# Shaping a helical minibinder against PhoU

The target, the phosphate-specific transport system accessory protein PhoU from Eubacterium sp., or possibly one domain of it: MARAAVGMVSDSVRAYTGRDLALAREVIDRDDTVDDLFNQVKTELTALIAKEPGDSGRWLDLLMVAKYFERIADHATNVAEWAEFAVTGTHPRTAEKRG

The starting minibinder, 78 residues long: TAALDLLKAAQELSAYWARFKEKVQEFLKELAKEAAKPRKSGDRKDDKLVEAQQKGVKKHLKEIQKDFKKLRKAAKKL

Here is the predicted structure of the unmutated complex.
């Protein structure tokens, strides 16, 4: 999760400055991996809190770390969408709903 | 497990923080240089589109910096 989010930030910057469409689309696709890992972390921490209620504060702090990595990845995705728009002239689907 | 991998990453965060912060600051400087360049384009629509893109990218990078600071604070408790 952490390496994926940090890598997404670096690659989104490179995609925008270099107008690299393929890299921008690859960063956007990686967001699905970060979202899946965040949901897995939530499930695992929920089980740990139930098993170890005396350590719940520590597990909640770790969940906050996961949340901020997910937010960082989401912002990196938005940068990559701007890079895609810069190349194609097509507005990203940030304004469109997805079901 | 994904939670244990995340715990390890949080404990190692200070090793990555300074390098990551430096790279984001370098990019913000590059973006500011592009924004400061005089534009001689006869197409004002293209200039407005480039300005909107740069503002959007800059905004998201600033949010990344803020979120990373909050992440570091949360990780220190671990």
């Amino acid at each position: 999760m952490a390496r994926a989010a940090v890598g997404m930030v670096s690659d989104s910057v490179r995609a925008y400055t270099g107008r690299d469409l393929a890299l921008a689309r690859e960063v956007i696709d990686r967001d699905d991996t970060v979202d899946d890992l965040f949901n897995q972390v939530k499930t695992e921490l929920t089980a740990l809190i139930a098993k170890e209620p005396g350590d719940s504060g520590r597990w909640l702090d770790l969940l906050m770390v996961a949340k901020y990595f997910e937010r960082i990845a989401d912002h990196a995705t938005n940068v990559a969408e701007w890079a895609e728009f810069a190349v194609t002239g097509t507005h990203p689907r940030t304004a469109e709903k997805r079901g | 497990t994904a939670a244990l991998d995340l715990l390890k990453a949080a404990q190692e965060l200070s090793a990555y923080w300074a390098r990551f912060k430096e790279k984001v600051q370098e990019f913000l400087k590059e973006l500011a240089k592009e924004a400061a360049k005089p534009r001689k384009s006869g197409d004002r629509k293209d200039d407005k589109l480039v300005e909107a893109q740069q503002k959007g990218v800059k905004k998201h990078l600033k949010e990344i910096q803020k979120d990373f600071k909050k992440l570091r604070k949360a990780a220190k408790k671990l």

The site is a long helical surface. Nonpolar target residues such as Val9, Leu62, Val65, Phe69 and Ile72 lie alongside polar ones such as Glu44, Asp61, Arg71 and His75. The binder lays two helices against it.

All structures and binding outcomes here come from computation, and none has been measured. Each design is compared with the parent sequence, meaning the best one so far.

## The aromatic patch around target Trp82 and Phe85

Problem: Is mutating binder alanine 52 to leucine a predicted gain, loss or wash?

Solution: A wash, so the parent sequence stays. Alanine, in the second helix, only grazes target Trp82, while leucine reaches far enough to rest against it. An added nonpolar contact does not automatically improve a design.

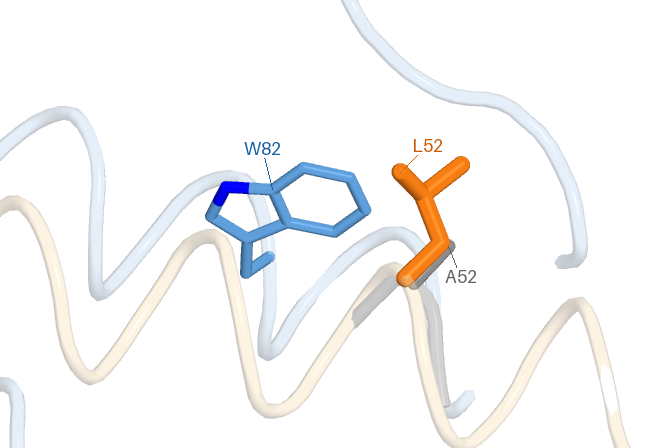
Alanine 52 to leucine beside target Trp82, with the old side chain gray, the new one orange and the target blue. Dashes in these pictures mark polar contacts in a single prediction; the description keeps to bonds found in a majority of the models.

Problem: Where does binder leucine 49 to phenylalanine belong: predicted stronger binder, weaker binder or no change?

Solution: No change, and leucine stays. Both side chains lie against target Phe85 from the second helix. Pairing two aromatic rings apparently offers little beyond what leucine supplies.

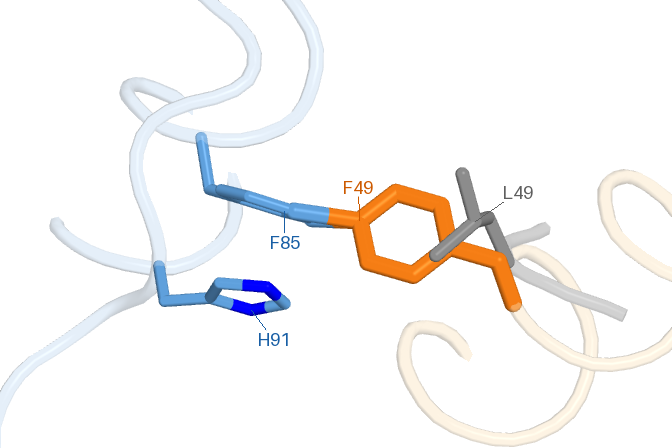
Leucine 49 to phenylalanine, with target Phe85 and His91.

## Along the binder's two helices

Problem: Which tag fits the prediction for binder leucine 6 to phenylalanine with lysine 70 to isoleucine: better, worse or tie?

Solution: Worse, so both are dropped. In the first helix, Phe6 keeps leucine's contacts with target Val41, Leu62, Val65, Ala66 and Phe69, and adds Met1. Position 70 still meets target Tyr68. Binder Leu13 gains target Phe69, but binder Ala3 and Leu78 lose their packing against target Glu44 and Arg58, respectively. A bulky ring may shift the binder's ends, though either mutation could be responsible.

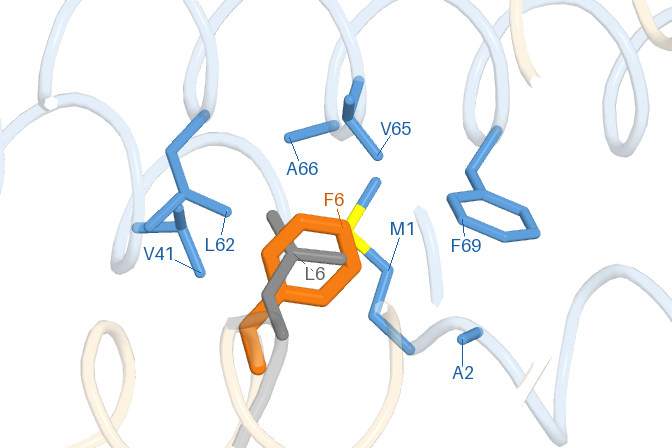
Leucine 6 to phenylalanine among target Met1, Val41, Leu62, Val65, Ala66 and Phe69.

Problem: Is leucine 31 to glutamine expected to make the binder stickier?

Solution: Yes, stickier in the prediction, and Gln31 joins the parent sequence. Leucine, in the first helix, only brushes target Tyr16, and glutamine has no lasting target contact. Elsewhere, binder Leu13 gains target Phe69, binder Tyr16 and Arg19 gain target Val6, and binder Phe27 loses target Val13. A polar amide may suit a position with little to bury, letting the helix settle differently.

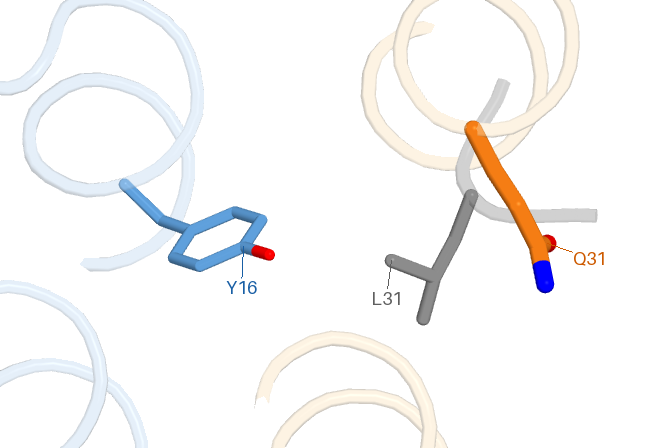
Leucine 31 to glutamine, with target Tyr16.

Problem: Does binder histidine 60 to glutamate reduce predicted binding?

Solution: No, predicted binding holds, and the parent keeps histidine. From the second helix, histidine hydrogen-bonds to target His75 and lies against it and Asn78. Glutamate hydrogen-bonds to both and touches target Val79. The cost of stripping water from a carboxylate may offset the added bond.

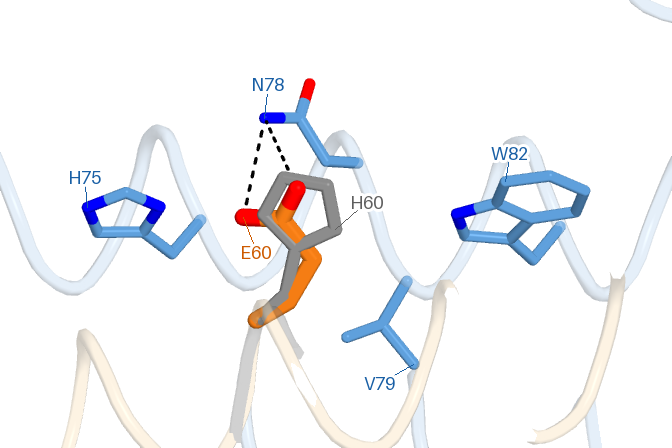
Histidine 60 to glutamate, with target His75, Asn78, Val79 and Trp82.

Problem: Does binder lysine 77 to arginine leave modelled binding better or worse than the parent's?

Solution: Neither, so lysine stays. Near the end of the second helix, lysine touches target Asp61, and arginine adds a salt bridge to it. Binder Glu26 also gains a hydrogen bond to target Thr17. Water competes for such polar groups, which may explain the lack of benefit.

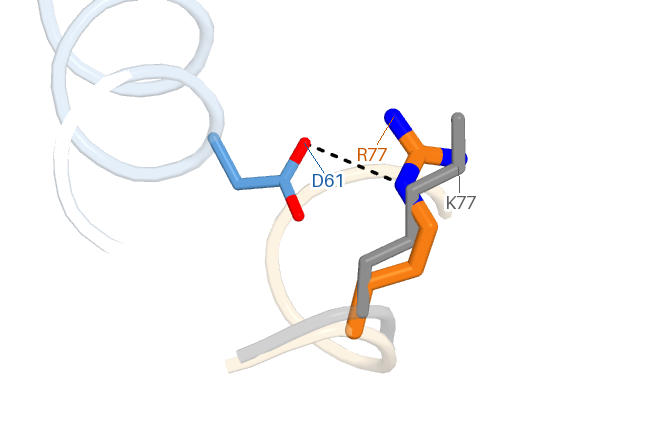
Lysine 77 to arginine beside target Asp61.

Problem: A quick check on binder leucine 7 to phenylalanine: computed gain, loss or wash?

Solution: A wash, and it is not kept. Either residue rests against target Leu62, so the larger ring finds no new partner, while binder Leu78 loses touch with target Arg58. Leucine seems sufficient here.

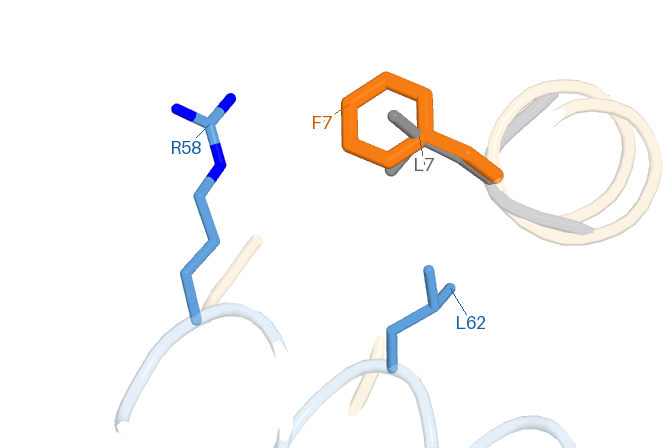
Leucine 7 to phenylalanine, with target Arg58 and Leu62.

## The beginning of the binder's second helix

Problem: Which bin takes binder alanine 52 to methionine: stronger, weaker or unchanged predicted binding?

Solution: Unchanged, so alanine remains. Where alanine hardly reaches target Trp82, flexible methionine lies against both Trp82 and Phe85. As with leucine, covering more of this aromatic patch brings no clear advantage.

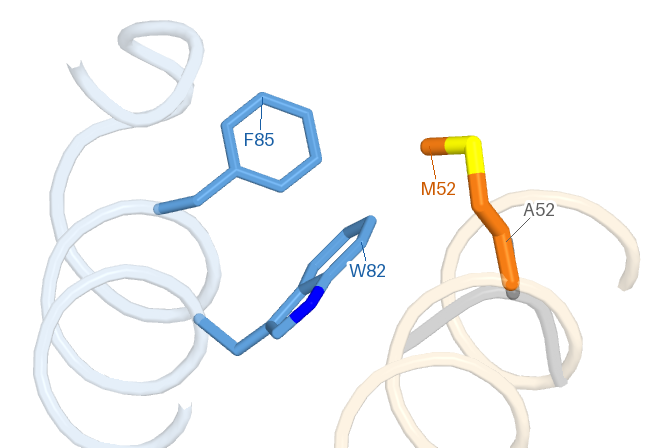
Alanine 52 to methionine, with target Trp82 and Phe85.

Problem: Is binder aspartate 46 to tyrosine predicted to be better, worse or a tie?

Solution: Better, and Tyr46 is carried forward with Gln31. Neither aspartate nor tyrosine holds a consistent contact with the target, and binder Arg19 loses target Val6, as it does in several tied designs. The contacts do not explain this improvement.

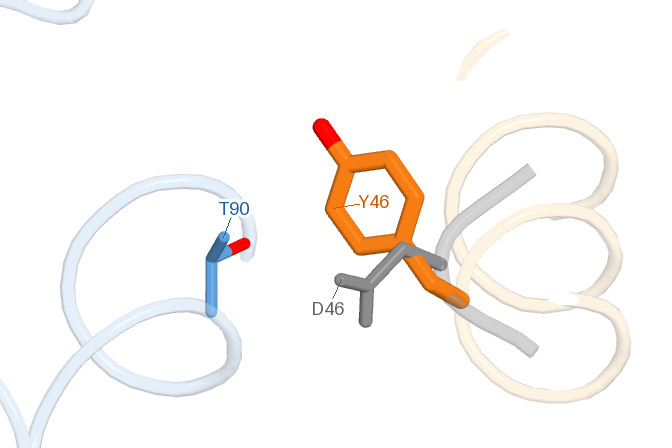
Aspartate 46 to tyrosine, with target Thr90.

## The middle of the interface and the binder's ends

Problem: Do phenylalanine 27 to lysine and histidine 60 to glutamate together make the modelled binder stickier?

Solution: No, it is predicted to be far less sticky, and neither is kept. Binder Phe27 leans on target Tyr16, whereas Lys27 meets target Val13. Glu60 again hydrogen-bonds to target His75 and Asn78. Binder Phe20 gains target Val6, but binder Leu13 loses target Phe69, and binder Tyr16 loses target Ala2 and Val6. Since Glu60 alone ties on an earlier parent, suspicion falls on trading an aromatic ring for a charge, although Lys27 is not tested alone.

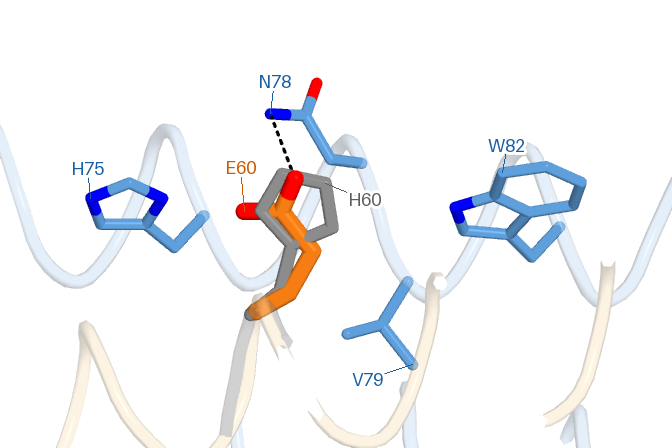
Histidine 60 to glutamate in the paired design, with target His75, Asn78, Val79 and Trp82.

Problem: With binder alanine 2 to methionine and alanine 74 to leucine, is predicted binding better or worse than the parent's?

Solution: Better, and both enter the parent sequence. Binder Ala2 touches target Gln40, whereas Met2 reaches target Leu37, Val41 and Glu44, keeping the backbone hydrogen bond to Glu44. Binder Ala74 only skims target Asp61 and Val65, whereas Leu74 nestles against target Met64, Val65 and Tyr68. Both plausibly cover nonpolar surface that alanine leaves open, but their contributions cannot be separated.

Nearby, binder Lys77 gains a salt bridge to target Asp61. Binder Ala9 replaces Leu6 and Leu13 against target Phe69, and Leu6 also leaves target Val65.

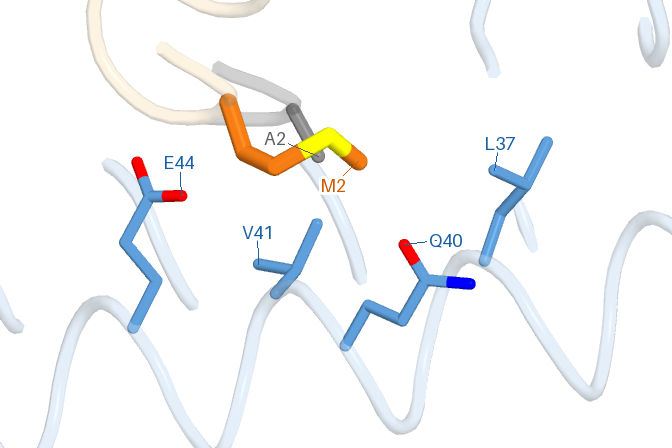
Alanine 2 to methionine, with target Leu37, Gln40, Val41 and Glu44.

Problem: Does pairing binder histidine 60 to glutamate with leucine 71 to valine reduce computed binding?

Solution: Yes, it does, and the parent stands. Glu60 makes its familiar hydrogen bonds to target His75 and Asn78. Val71 keeps leucine's partners, target Val65, Tyr68 and Phe69, but the shorter side chain may fill that space less well, and valine is less suited to helices. Among other shifts, binder Leu78 loses target Leu62. The earlier tie for Glu60 makes valine the likelier cause.

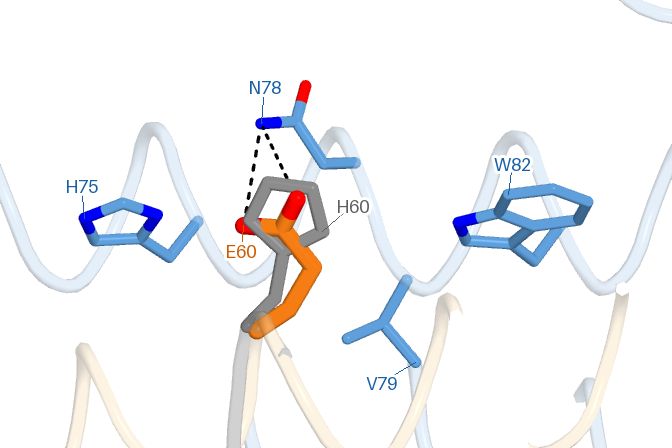
Histidine 60 to glutamate, shown among target His75, Asn78, Val79 and Trp82.

Problem: Is binder leucine 13 to proline a gain, a loss or a wash in the prediction?

Solution: A large loss, so leucine stays. Leucine only grazes target Phe69 and proline has no stable contact, so little direct packing is at stake. However, proline lacks the backbone amide hydrogen that a helix needs and probably distorts the first helix. Consistent with a shift, binder Ala9 gives up target Phe69 and binder Leu6 takes it back.

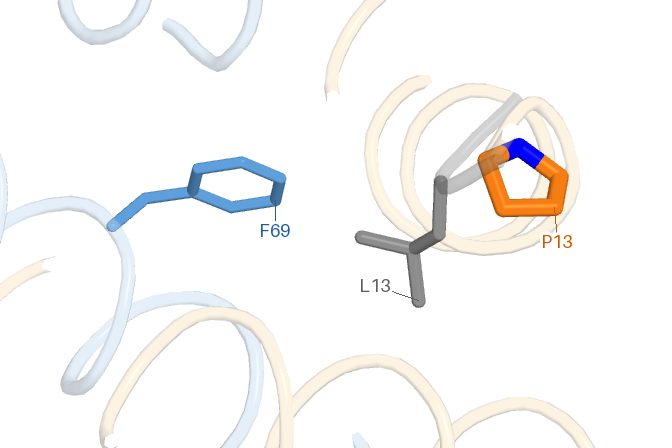
Leucine 13 to proline, with target Phe69.

## Around target Tyr16 and His75

Problem: How would you sort binder glutamine 53 to leucine: predicted stronger, weaker or no change?

Solution: No change, and glutamine is retained. Both fit against target Tyr16, Trp82, Phe85 and Ala86. At this second-helix position, occupying the space may matter more than polarity.

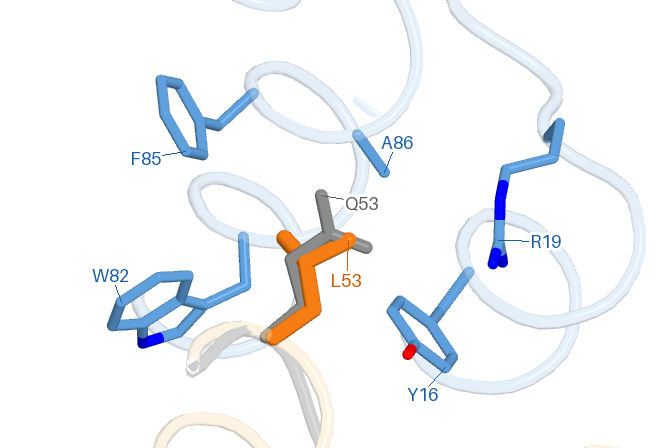
Glutamine 53 to leucine, with target Tyr16, Arg19, Trp82, Phe85 and Ala86.

Problem: On the present parent, what tag does the prediction give binder histidine 60 to glutamate alone: better, worse or tie?

Solution: A tie, so histidine remains. Glutamate keeps a hydrogen bond to target His75 and adds one to Asn78, while binder Tyr16 gains target Phe69. Because the Val71 design shares this parent, its loss points to valine, either alone or in combination with glutamate.

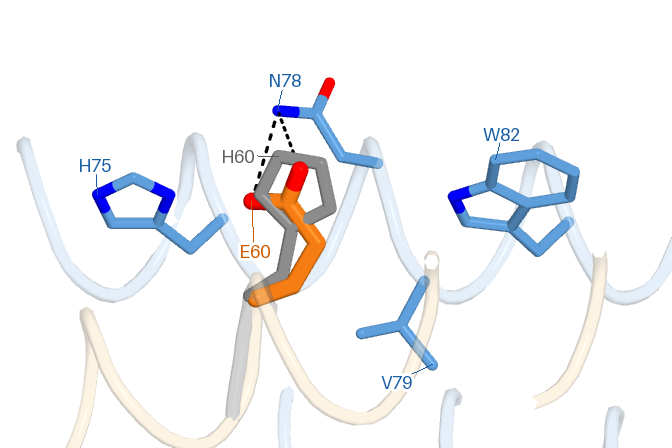
Histidine 60 to glutamate beside target His75, Asn78, Val79 and Trp82.

Problem: Are valine 50 to threonine and glutamine 54 to asparagine together expected to make the binder stickier?

Solution: No, far less sticky by prediction, and both are discarded. Position 50 only brushes target Tyr16 before and after. Gln54 also just skims it, whereas Asn54 makes hydrogen bonds to it, including through backbone. These contacts do not explain the loss. Asparagine's weaker preference for helices could contribute, but neither mutation is isolated.

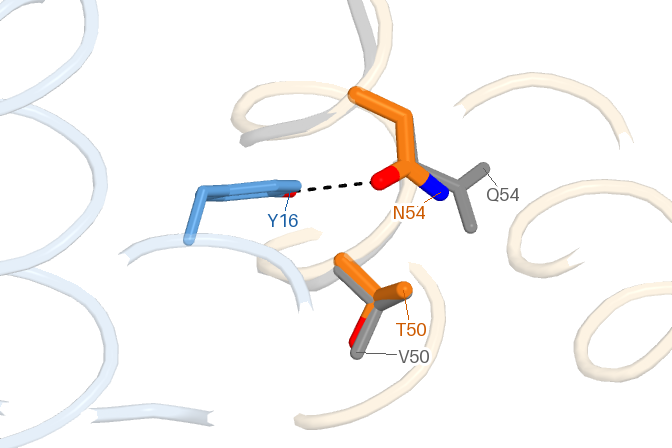
Glutamine 54 to asparagine and valine 50 to threonine, with target Tyr16.

## The nonpolar surface at target Phe69, Val41 and Ile72

Problem: Does binder alanine 9 to glycine reduce predicted binding?

Solution: No, it holds, and the parent is unchanged. Alanine's methyl group rests on target Phe69, while glycine makes only glancing contact with target Ala2 and Phe69. Binder Leu13 picks up Phe69, which may compensate.

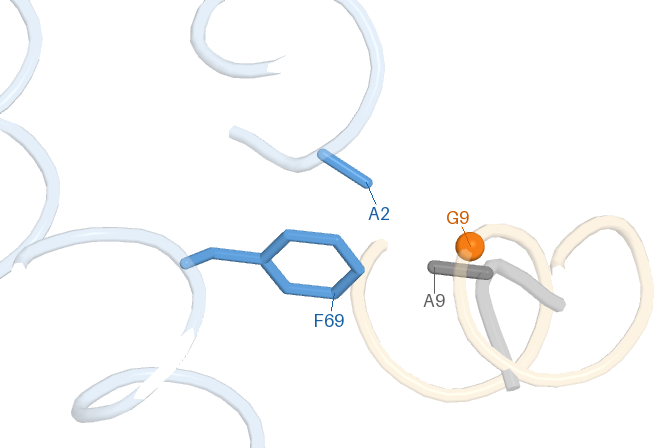
Alanine 9 to glycine, with target Ala2 and Phe69.

Problem: Do binder methionine 2 to valine and isoleucine 64 to leucine leave modelled binding better or worse than the parent's?

Solution: Far worse, and neither is kept. Val2 still touches target Val41 and Glu44, but loses methionine's reach to Leu37 and the backbone hydrogen bond to Glu44. Leu64 keeps isoleucine's partners, target Val9, Ile72 and His75. The visible losses are at position 2, but this design alone cannot divide the blame.

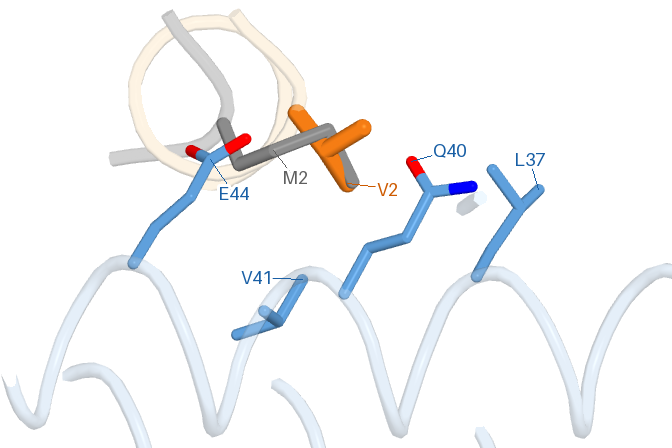
Methionine 2 to valine, with target Leu37, Gln40, Val41 and Glu44.

Problem: By itself, is binder isoleucine 64 to leucine a predicted gain, loss or wash?

Solution: A loss, so isoleucine stays. Both isomers meet target Val9, Ile72 and His75, but with leucine, neighboring binder Glu63 loses its salt bridge to target Arg71. Moving the side chain's branch point may disturb a close fit. The paired design falls further, suggesting that Val2 adds a penalty.

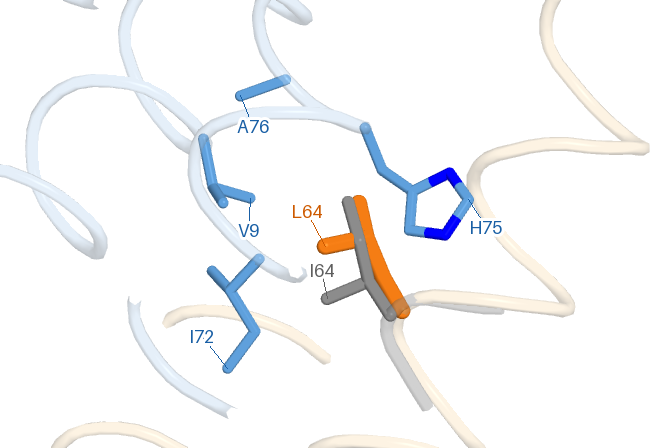
Isoleucine 64 to leucine, with target Val9, Ile72, His75 and Ala76.

## The whole interface

The best design carries alanine 2 to methionine, leucine 31 to glutamine, aspartate 46 to tyrosine and alanine 74 to leucine. It is predicted to bind far better than the start, and its interface is modelled with confidence.

Its sequence: TMALDLLKAAQELSAYWARFKEKVQEFLKEQAKEAAKPRKSGDRKYDKLVEAQQKGVKKHLKEIQKDFKKLRKLAKKL

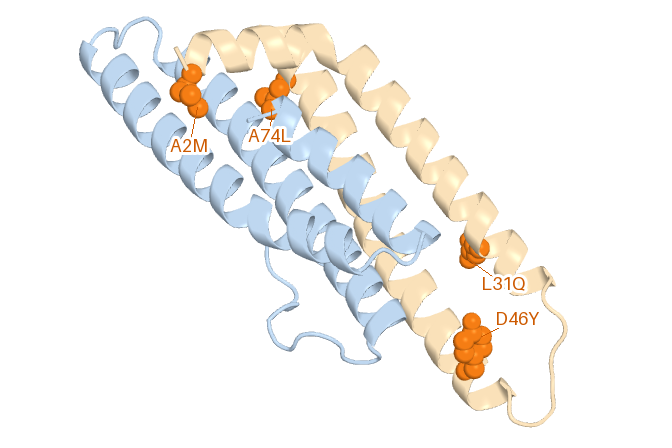
The final complex, with the target pale blue, the binder pale orange and side chains that differ from the start as orange spheres.

What does this target want? The predictions favor intact helices with well-fitted nonpolar side chains: binder Ile64 against target Val9 and Ile72, and probably binder Leu71 against target Val65, Tyr68 and Phe69, and binder Phe27 against target Tyr16. As a pair, binder Met2 and Leu74 are favored over alanines, extending coverage to target Leu37 and Met64. Binder Gln31 and Tyr46 are favored without any persistent target contact.

Around this core, the modelled binder pairs its acidic Glu63 and Asp67 with target Arg71, its Glu30 with target Arg19, and its basic Lys77 with target Asp61. Binder position 60 accepts histidine or glutamate as a hydrogen-bond partner, and position 53 accepts glutamine or leucine. Extra bulk at binder positions 7, 49 and 52 brings no predicted gain.

The predictions disfavor proline at binder position 13 and leucine at 64. Less directly, they argue against valine at 2 or 71 and lysine at 27. They also disfavor the binder combinations Phe6 with Ile70 and Thr50 with Asn54, even though both make new contacts.